# A nanobody on the acidic helices of a Haloferacaceae metal-binding protein

The surface this nanobody covers is helical and rich in glutamate, with leucine, isoleucine and valine side chains lying among the charges. It belongs to a metal-binding protein from Haloferacaceae, and the sequence may be just one domain of that protein.

Target: MKKNELVHYHALLKQVSTDFVERGIVTREEFAEYEELGISPVALRASRDQHEEAVLLLSEILSVAAGREAEERASEEPTAGESPSTDEHALTTW

Starting nanobody: DVQLQASGGGSVQAGGSLRLSCVASQNLSIFRVVGWYRQVPGSQRERVALILGKIISYAGSVEGRFTISRDNAKNSIYLQMNNLKPEDSAVYYCRALRGKNYWGQGTQVTVSS

Modelled complex:
């Protein structure tokens, strides 16, 4: 991937990740790992490989957050009750 | 470029423990992201445990039972698995990320009730 494409993805992923921190989807501690790289999307002196490292780290942070959201959705959305057990309270009220 | 070799799998009774090891062929310290994944045939590979810099993250199903660690001096990533359940049976893969994903060949874990 060319440097200018990586710079674009870096800027986009940073913006998304920042919004997700504000919304509580990404933790402050996770985003701090990105900040510790010290690589800004607009840094004129950053190399292609530095931008790639930032893109991959942000992508991983977002992937972890997406997995956490999917696990929460699975635990909060029980299967719609097609089972007789919803109607079963008339049968099992003993 | 880097080769990962996983080992330590085997058969164990439910409630037992296993320790997985993954040895990197090169300097592991350059990898900010390392982890363990598992796969049951017919399913997608799922994240089990991840080290992302100073952050450690676990799948909810293994939290409190599994511990990931790394030893950069030995170029190794470990997964201590305690209180194993039949649901933990899978092929376990180690992963290191830099520039691209590097995967180990997998090690089979089988937990019988």

Numbering runs sequentially along each chain and follows no antibody scheme. All structures and binding effects here are computed, not measured. Each variant is built on the running best and compared with it.

## CDR3 and the tip of CDR2

We begin with isoleucine in place of the nanobody's Leu97, which grazes target Leu56 and Glu60. The variant is predicted to bind more weakly. Ile97 packs against both residues and polar contacts appear elsewhere, but nanobody Val33 and Leu50 lose hold of Glu60, and Ile55 of target Glu33. That lost packing may outweigh the gains.

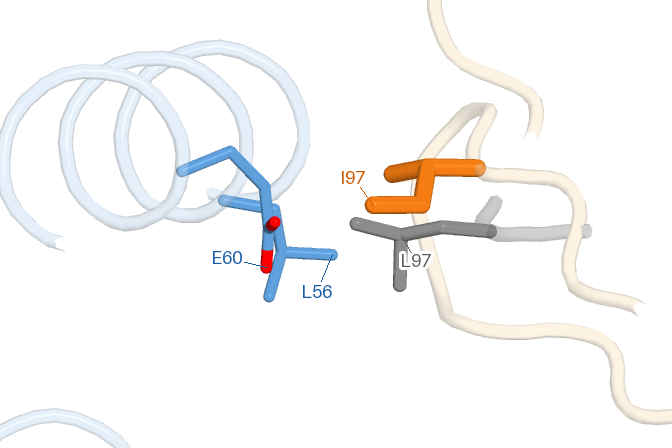
Isoleucine in place of Leu97 beside target Leu56 and Glu60, with the old side chain gray, the new one orange and target residues blue. These views use one predicted model apiece and draw its polar contacts as dashes; some don't hold up in repeat predictions, and the text doesn't count them.

Next comes isoleucine in place of Asn101, a CDR3 residue with no steady target contact. Computed binding goes up, and this becomes the running best. Ile101 has no steady contact either, so the effect is probably indirect: nanobody Arg32 gains a salt bridge to target Glu36, and Tyr37 a hydrogen bond to target Glu60.

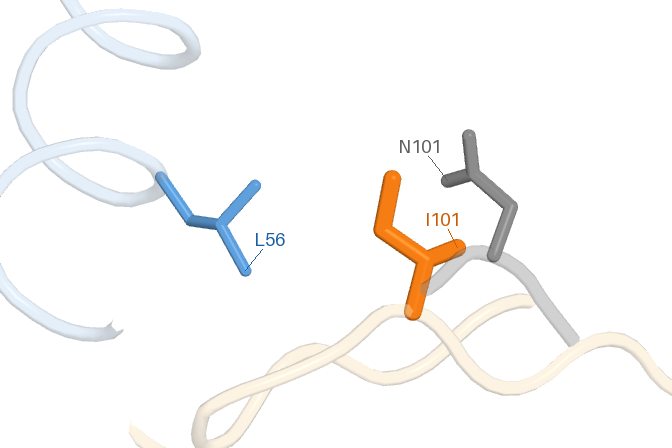
Isoleucine in place of Asn101, with target Leu56.

In CDR2, histidine goes in place of Ile55, which rests on target Glu29 and Glu30. Predicted binding weakens. His55 keeps both contacts, but nanobody Lys54 loses its salt bridge to target Glu36, and Arg32 and Leu52 come off target Leu57. The ring may nudge the loop out of position.

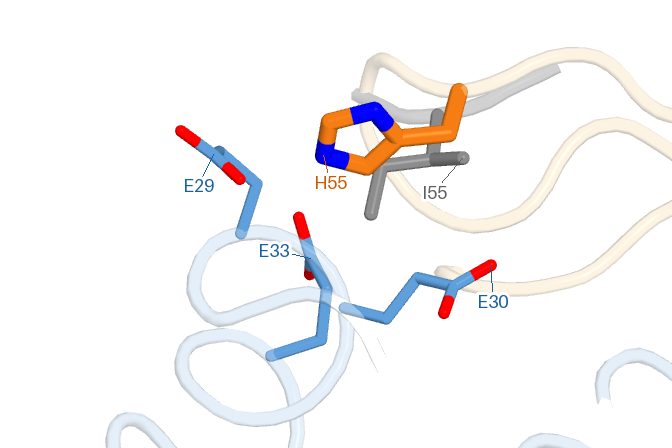
Histidine in place of Ile55, with target Glu29, Glu30 and Glu33.

## Around target Glu33, Leu57 and Glu60

One variant pairs serine in place of CDR2's Gly53, which skims target Glu33, with asparagine in place of CDR3's Arg95, which forms a salt bridge with target Glu60. Computed binding falls sharply, and the model finds no convincing pose. Losing a positive charge against this acidic face could explain it, but so could restricting the glycine's backbone freedom.

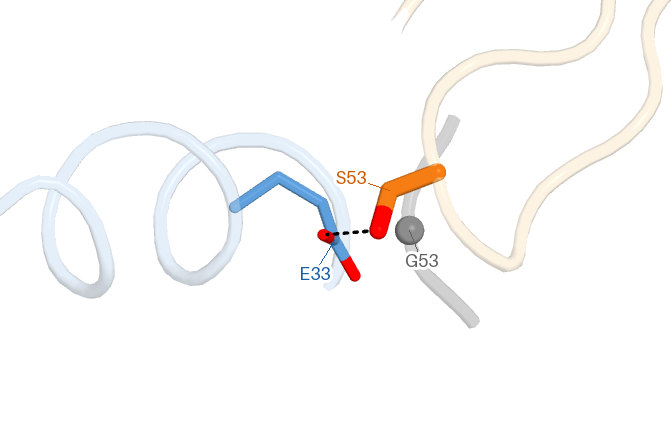
Serine in place of Gly53, with target Glu33.

With phenylalanine in place of Leu50, a CDR2 residue lying against target Glu60, the nanobody is predicted to bind more weakly. The ring settles on target Val64 instead, and nanobody Leu52 also leaves Glu60. Leucine seems the better fit for that glutamate's aliphatic stem.

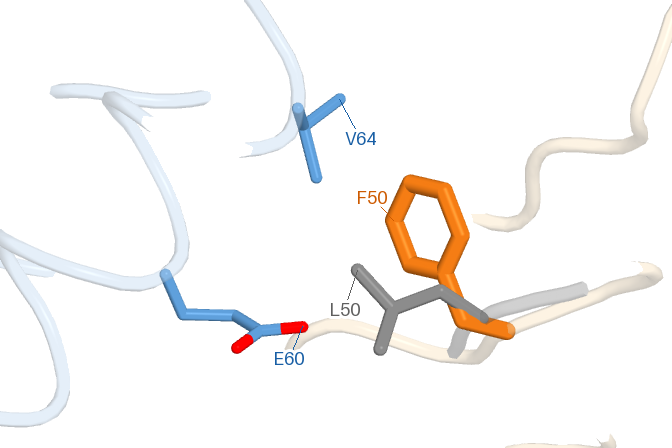
Phenylalanine in place of Leu50, with target Glu60 and Val64.

Arg32 in CDR1 bridges target Glu33 and Glu36 while lying against Leu57. Tryptophan in place of Arg32 sends computed binding far down, leaving no reliable pose. An indole can cover a leucine, but it offers the two carboxylates no countercharge, which is the likely problem.

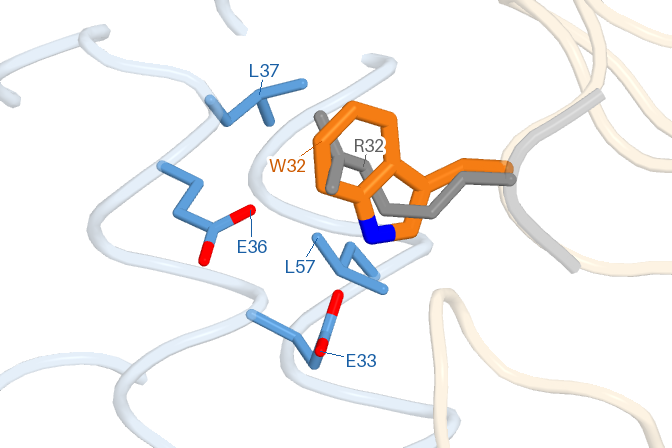
Tryptophan in place of Arg32, with target Glu33, Glu36, Leu37 and Leu57.

Back in CDR3, we have phenylalanine in place of Leu97, which now sits on target Leu56. This variant is predicted to bind much more weakly. Phe97 reaches both Leu56 and Leu57, while nanobody Tyr37 loses its hydrogen bond to target Glu60. As with isoleucine, extra local packing may come at the expense of the fit around Glu60, though the contacts hardly explain so large a drop.

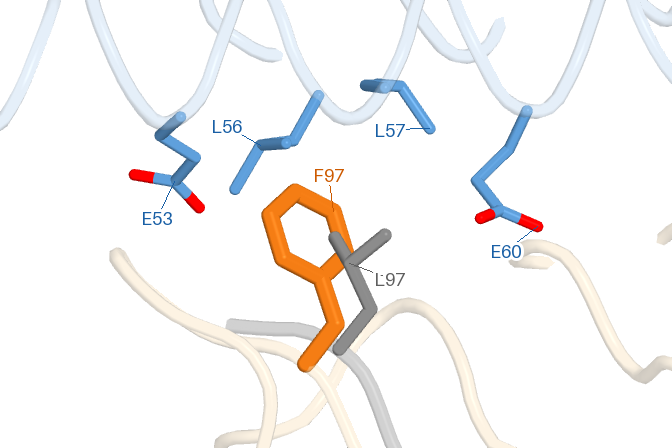
Phenylalanine in place of Leu97, with target Glu53, Leu56, Leu57 and Glu60.

Another pair puts histidine in place of CDR1's Val33, which touches target Glu60, and tryptophan in place of CDR2's Leu52, which nestles among target Glu33, Leu57, Glu60 and Ile61. Computed binding drops steeply, and the nanobody's placement becomes uncertain. Two larger rings probably crowd the center of the interface, although their effects cannot be separated.

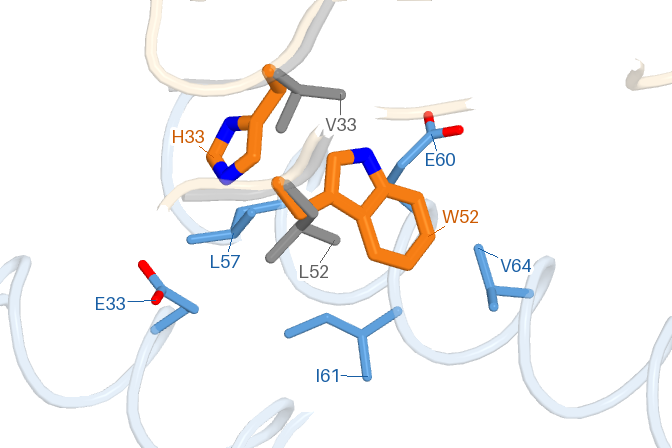
Tryptophan in place of Leu52 and histidine in place of Val33, laid onto the earlier design's pose, with target Glu33, Leu57, Glu60, Ile61 and Val64.

## The Val64 flank and CDR1

Phenylalanine in place of Ala59, a CDR2 residue just within reach of target Glu71, is predicted to weaken binding. The ring only brushes target Val64, while nanobody Arg47 loses its packing there and Tyr37 its bond to target Glu60. Phenylalanine seems to disturb its neighbors while contributing little itself.

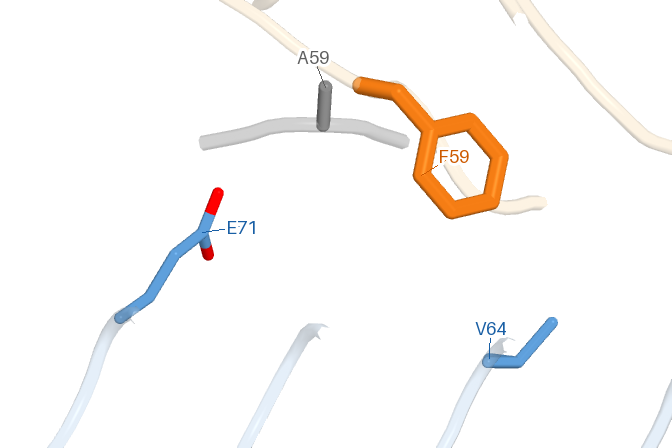
Phenylalanine in place of Ala59, with target Val64 and Glu71.

Glutamine in place of the nanobody's Arg32 changes the residue that spans target Glu33, Glu36 and Leu57. Computed binding goes down a long way. Gln32 hydrogen bonds to the side chain and backbone of Glu33, but both salt bridges and the leucine contact are gone. Together with the tryptophan result, this suggests the site needs a long, positive side chain.

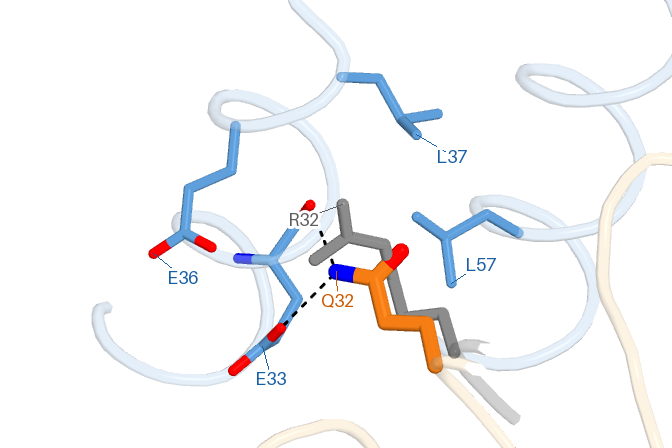
Glutamine in place of Arg32, with target Glu33, Glu36, Leu37 and Leu57.

Then comes valine in place of Ser57, a CDR2 residue in faint contact with target Val64. The variant is predicted to bind more tightly and takes over as the running best. Val57 packs properly against Val64, and this small nonpolar pairing apparently outweighs nanobody Leu52 slipping off target Glu60.

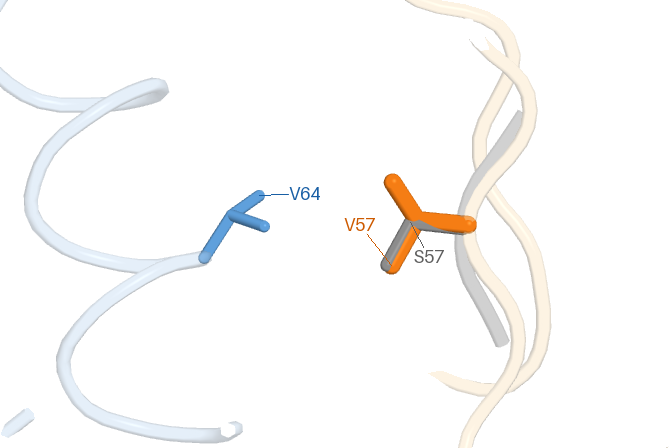
Valine in place of Ser57, with target Val64.

## CDR3 along target Asp49 to Leu56

Alanine in place of the nanobody's Lys100, which scarcely meets target Leu56, leaves computed binding about the same. Ala100 is equally peripheral. The lysine had no salt bridge to lose, suggesting that positive charge counts mainly where it meets a carboxylate.

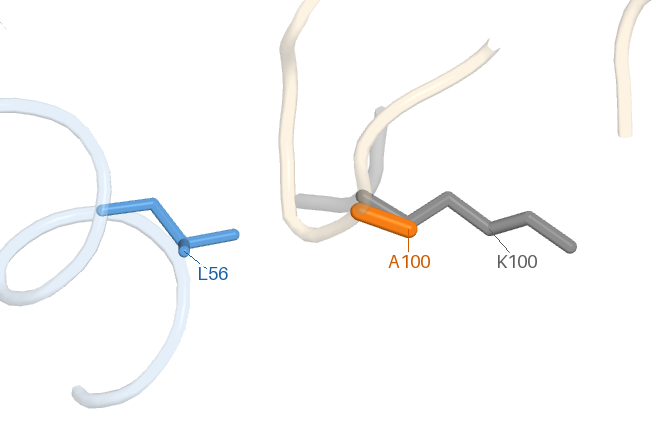
Alanine in place of Lys100, with target Leu56.

Two CDR3 mutations arrive together: isoleucine in place of Leu97, which rests on target Leu56, and glutamine in place of Gly99, which lightly touches target Glu52, Glu53 and Leu56. Computed binding goes up, and both join the running best. Ile97 stays on Leu56, while Gln99 lies against target Asp49 and Glu53. Nanobody Arg98 now packs against Glu53, and Leu52 regains target Glu60. The wider footprint is a plausible cause. Ile97 alone lowered predicted binding in the starting design, but glutamine is never tested alone, so the credit belongs to the pair.

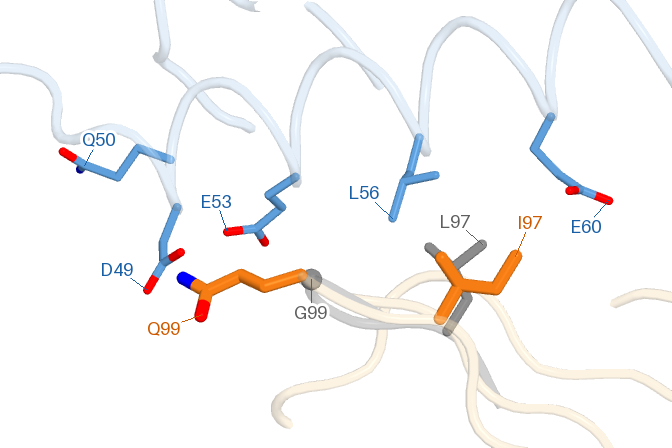
Glutamine in place of Gly99 and isoleucine in place of Leu97, with target Asp49, Gln50, Glu53, Leu56 and Glu60.

## The CDR2 face and its surroundings

Within CDR2, histidine in place of Leu50 and tyrosine in place of Gly53 alter residues that respectively press on target Glu60 and skim Glu33. The variant is predicted to bind far more weakly, with no dependable pose. Either ring could be too bulky, and Gly53 has only been changed alongside another mutation.

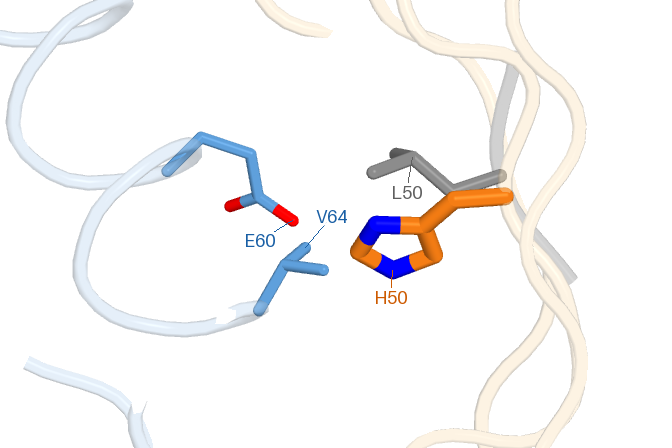
Histidine in place of Leu50, with target Glu60 and Val64.

Methionine in place of the nanobody's Leu52, amid target Glu33, Leu57, Glu60 and Ile61, makes little difference to computed binding. Met52 keeps the latter three contacts and trades Glu33 for Glu30. A flexible nonpolar chain of similar size appears to do the same job; the running best keeps leucine.

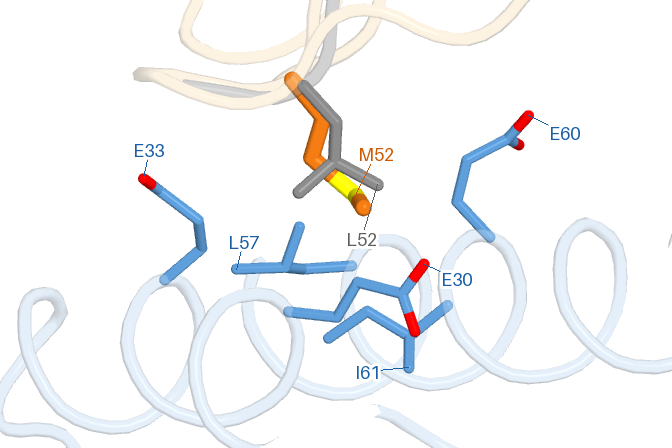
Methionine in place of Leu52, with target Glu30, Glu33, Leu57, Glu60 and Ile61.

With histidine in place of the nanobody's Ala59, at the fringe of target Glu71, predicted binding holds steady. His59 also just grazes Glu71. Unlike phenylalanine, it leaves neighboring contacts intact, perhaps because a polar ring is content in solvent. Alanine stays.

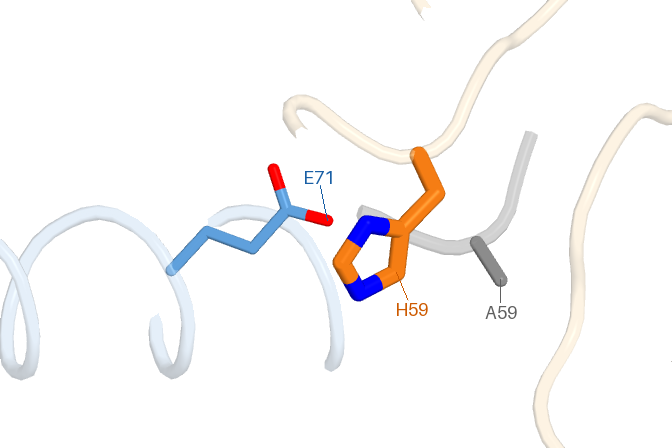
Histidine in place of Ala59, with target Glu71.

Over in CDR3, Arg98 packs against target Glu53 and forms a salt bridge with it. Lysine in place of Arg98 is predicted to bind about as well. It preserves both interactions, so either long cation seems to serve, and arginine is retained.

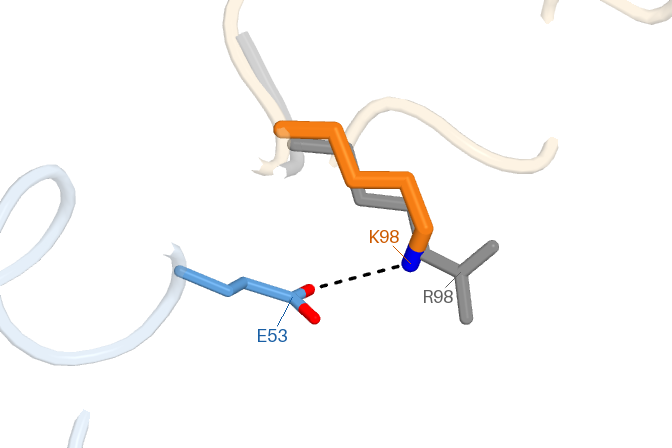
Lysine in place of Arg98, with target Glu53.

Aspartate in place of Leu52 comes with isoleucine in place of Lys54. The nanobody's leucine contacts target Glu33, Leu57, Glu60 and Ile61, and its lysine makes a backbone hydrogen bond with Glu33 and a salt bridge with Glu36. Computed binding plunges, and no credible pose emerges. The pair puts a negative charge among glutamates and nonpolar residues while removing a positive one, and either change could be costly.

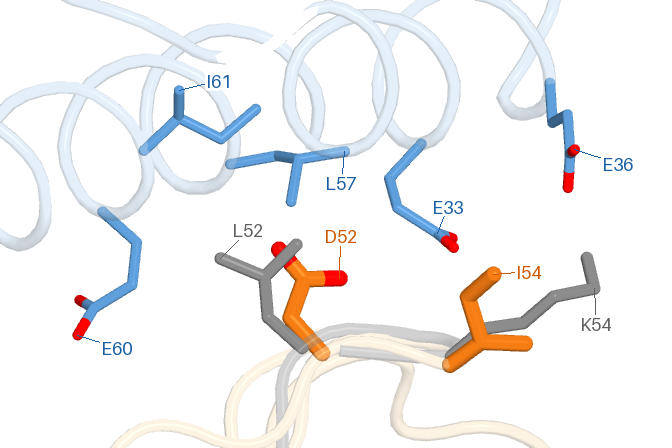
Aspartate in place of Leu52 and isoleucine in place of Lys54, laid onto the earlier design's pose, with target Glu33, Glu36, Leu57, Glu60 and Ile61.

## The whole interface

The best design overall carries Val57, Ile97, Gln99 and Ile101. It is predicted to bind far more tightly than the start, with a confidently modelled interface in which Ile101 now rests on target Leu56.

Final nanobody: DVQLQASGGGSVQAGGSLRLSCVASQNLSIFRVVGWYRQVPGSQRERVALILGKIIVYAGSVEGRFTISRDNAKNSIYLQMNNLKPEDSAVYYCRAIRQKIYWGQGTQVTVSS

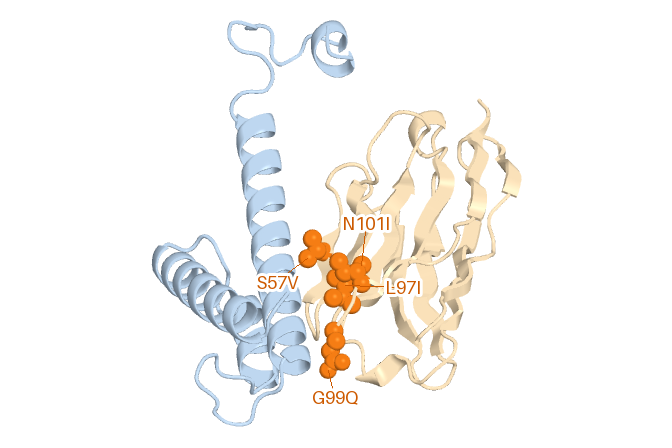
The final complex, with the target pale blue, the nanobody pale orange and side chains that differ from the start as orange spheres.

The predictions favor long, positive side chains placed directly against the target's glutamates. The clearest case is nanobody Arg32, bridging Glu33 and Glu36. Lys54 also pairs with Glu36, Arg95 with Glu60, and arginine or lysine at 98 with Glu53, though Lys54 and Arg95 are never changed alone. From the framework, Arg47 hydrogen bonds to target Ser63, and the Gly60 backbone to target Glu71.

Between the charges, the predictions favor modest aliphatic residues on the nanobody: Val33 and Leu50 against Glu60, leucine or methionine at 52 over Leu57 and Ile61, Ile55 on Glu29 and Glu30, Val57 on Val64, and Ile97 and Ile101 on Leu56. Gln99, in company with Ile97, extends the footprint to target Asp49.

They disfavor removing the charge at nanobody position 32, putting phenylalanine at 50, 59 or 97, and putting histidine at 55. The paired mutations also argue, less directly, against extra bulk at 33, 52 and 53, and against an acid at 52.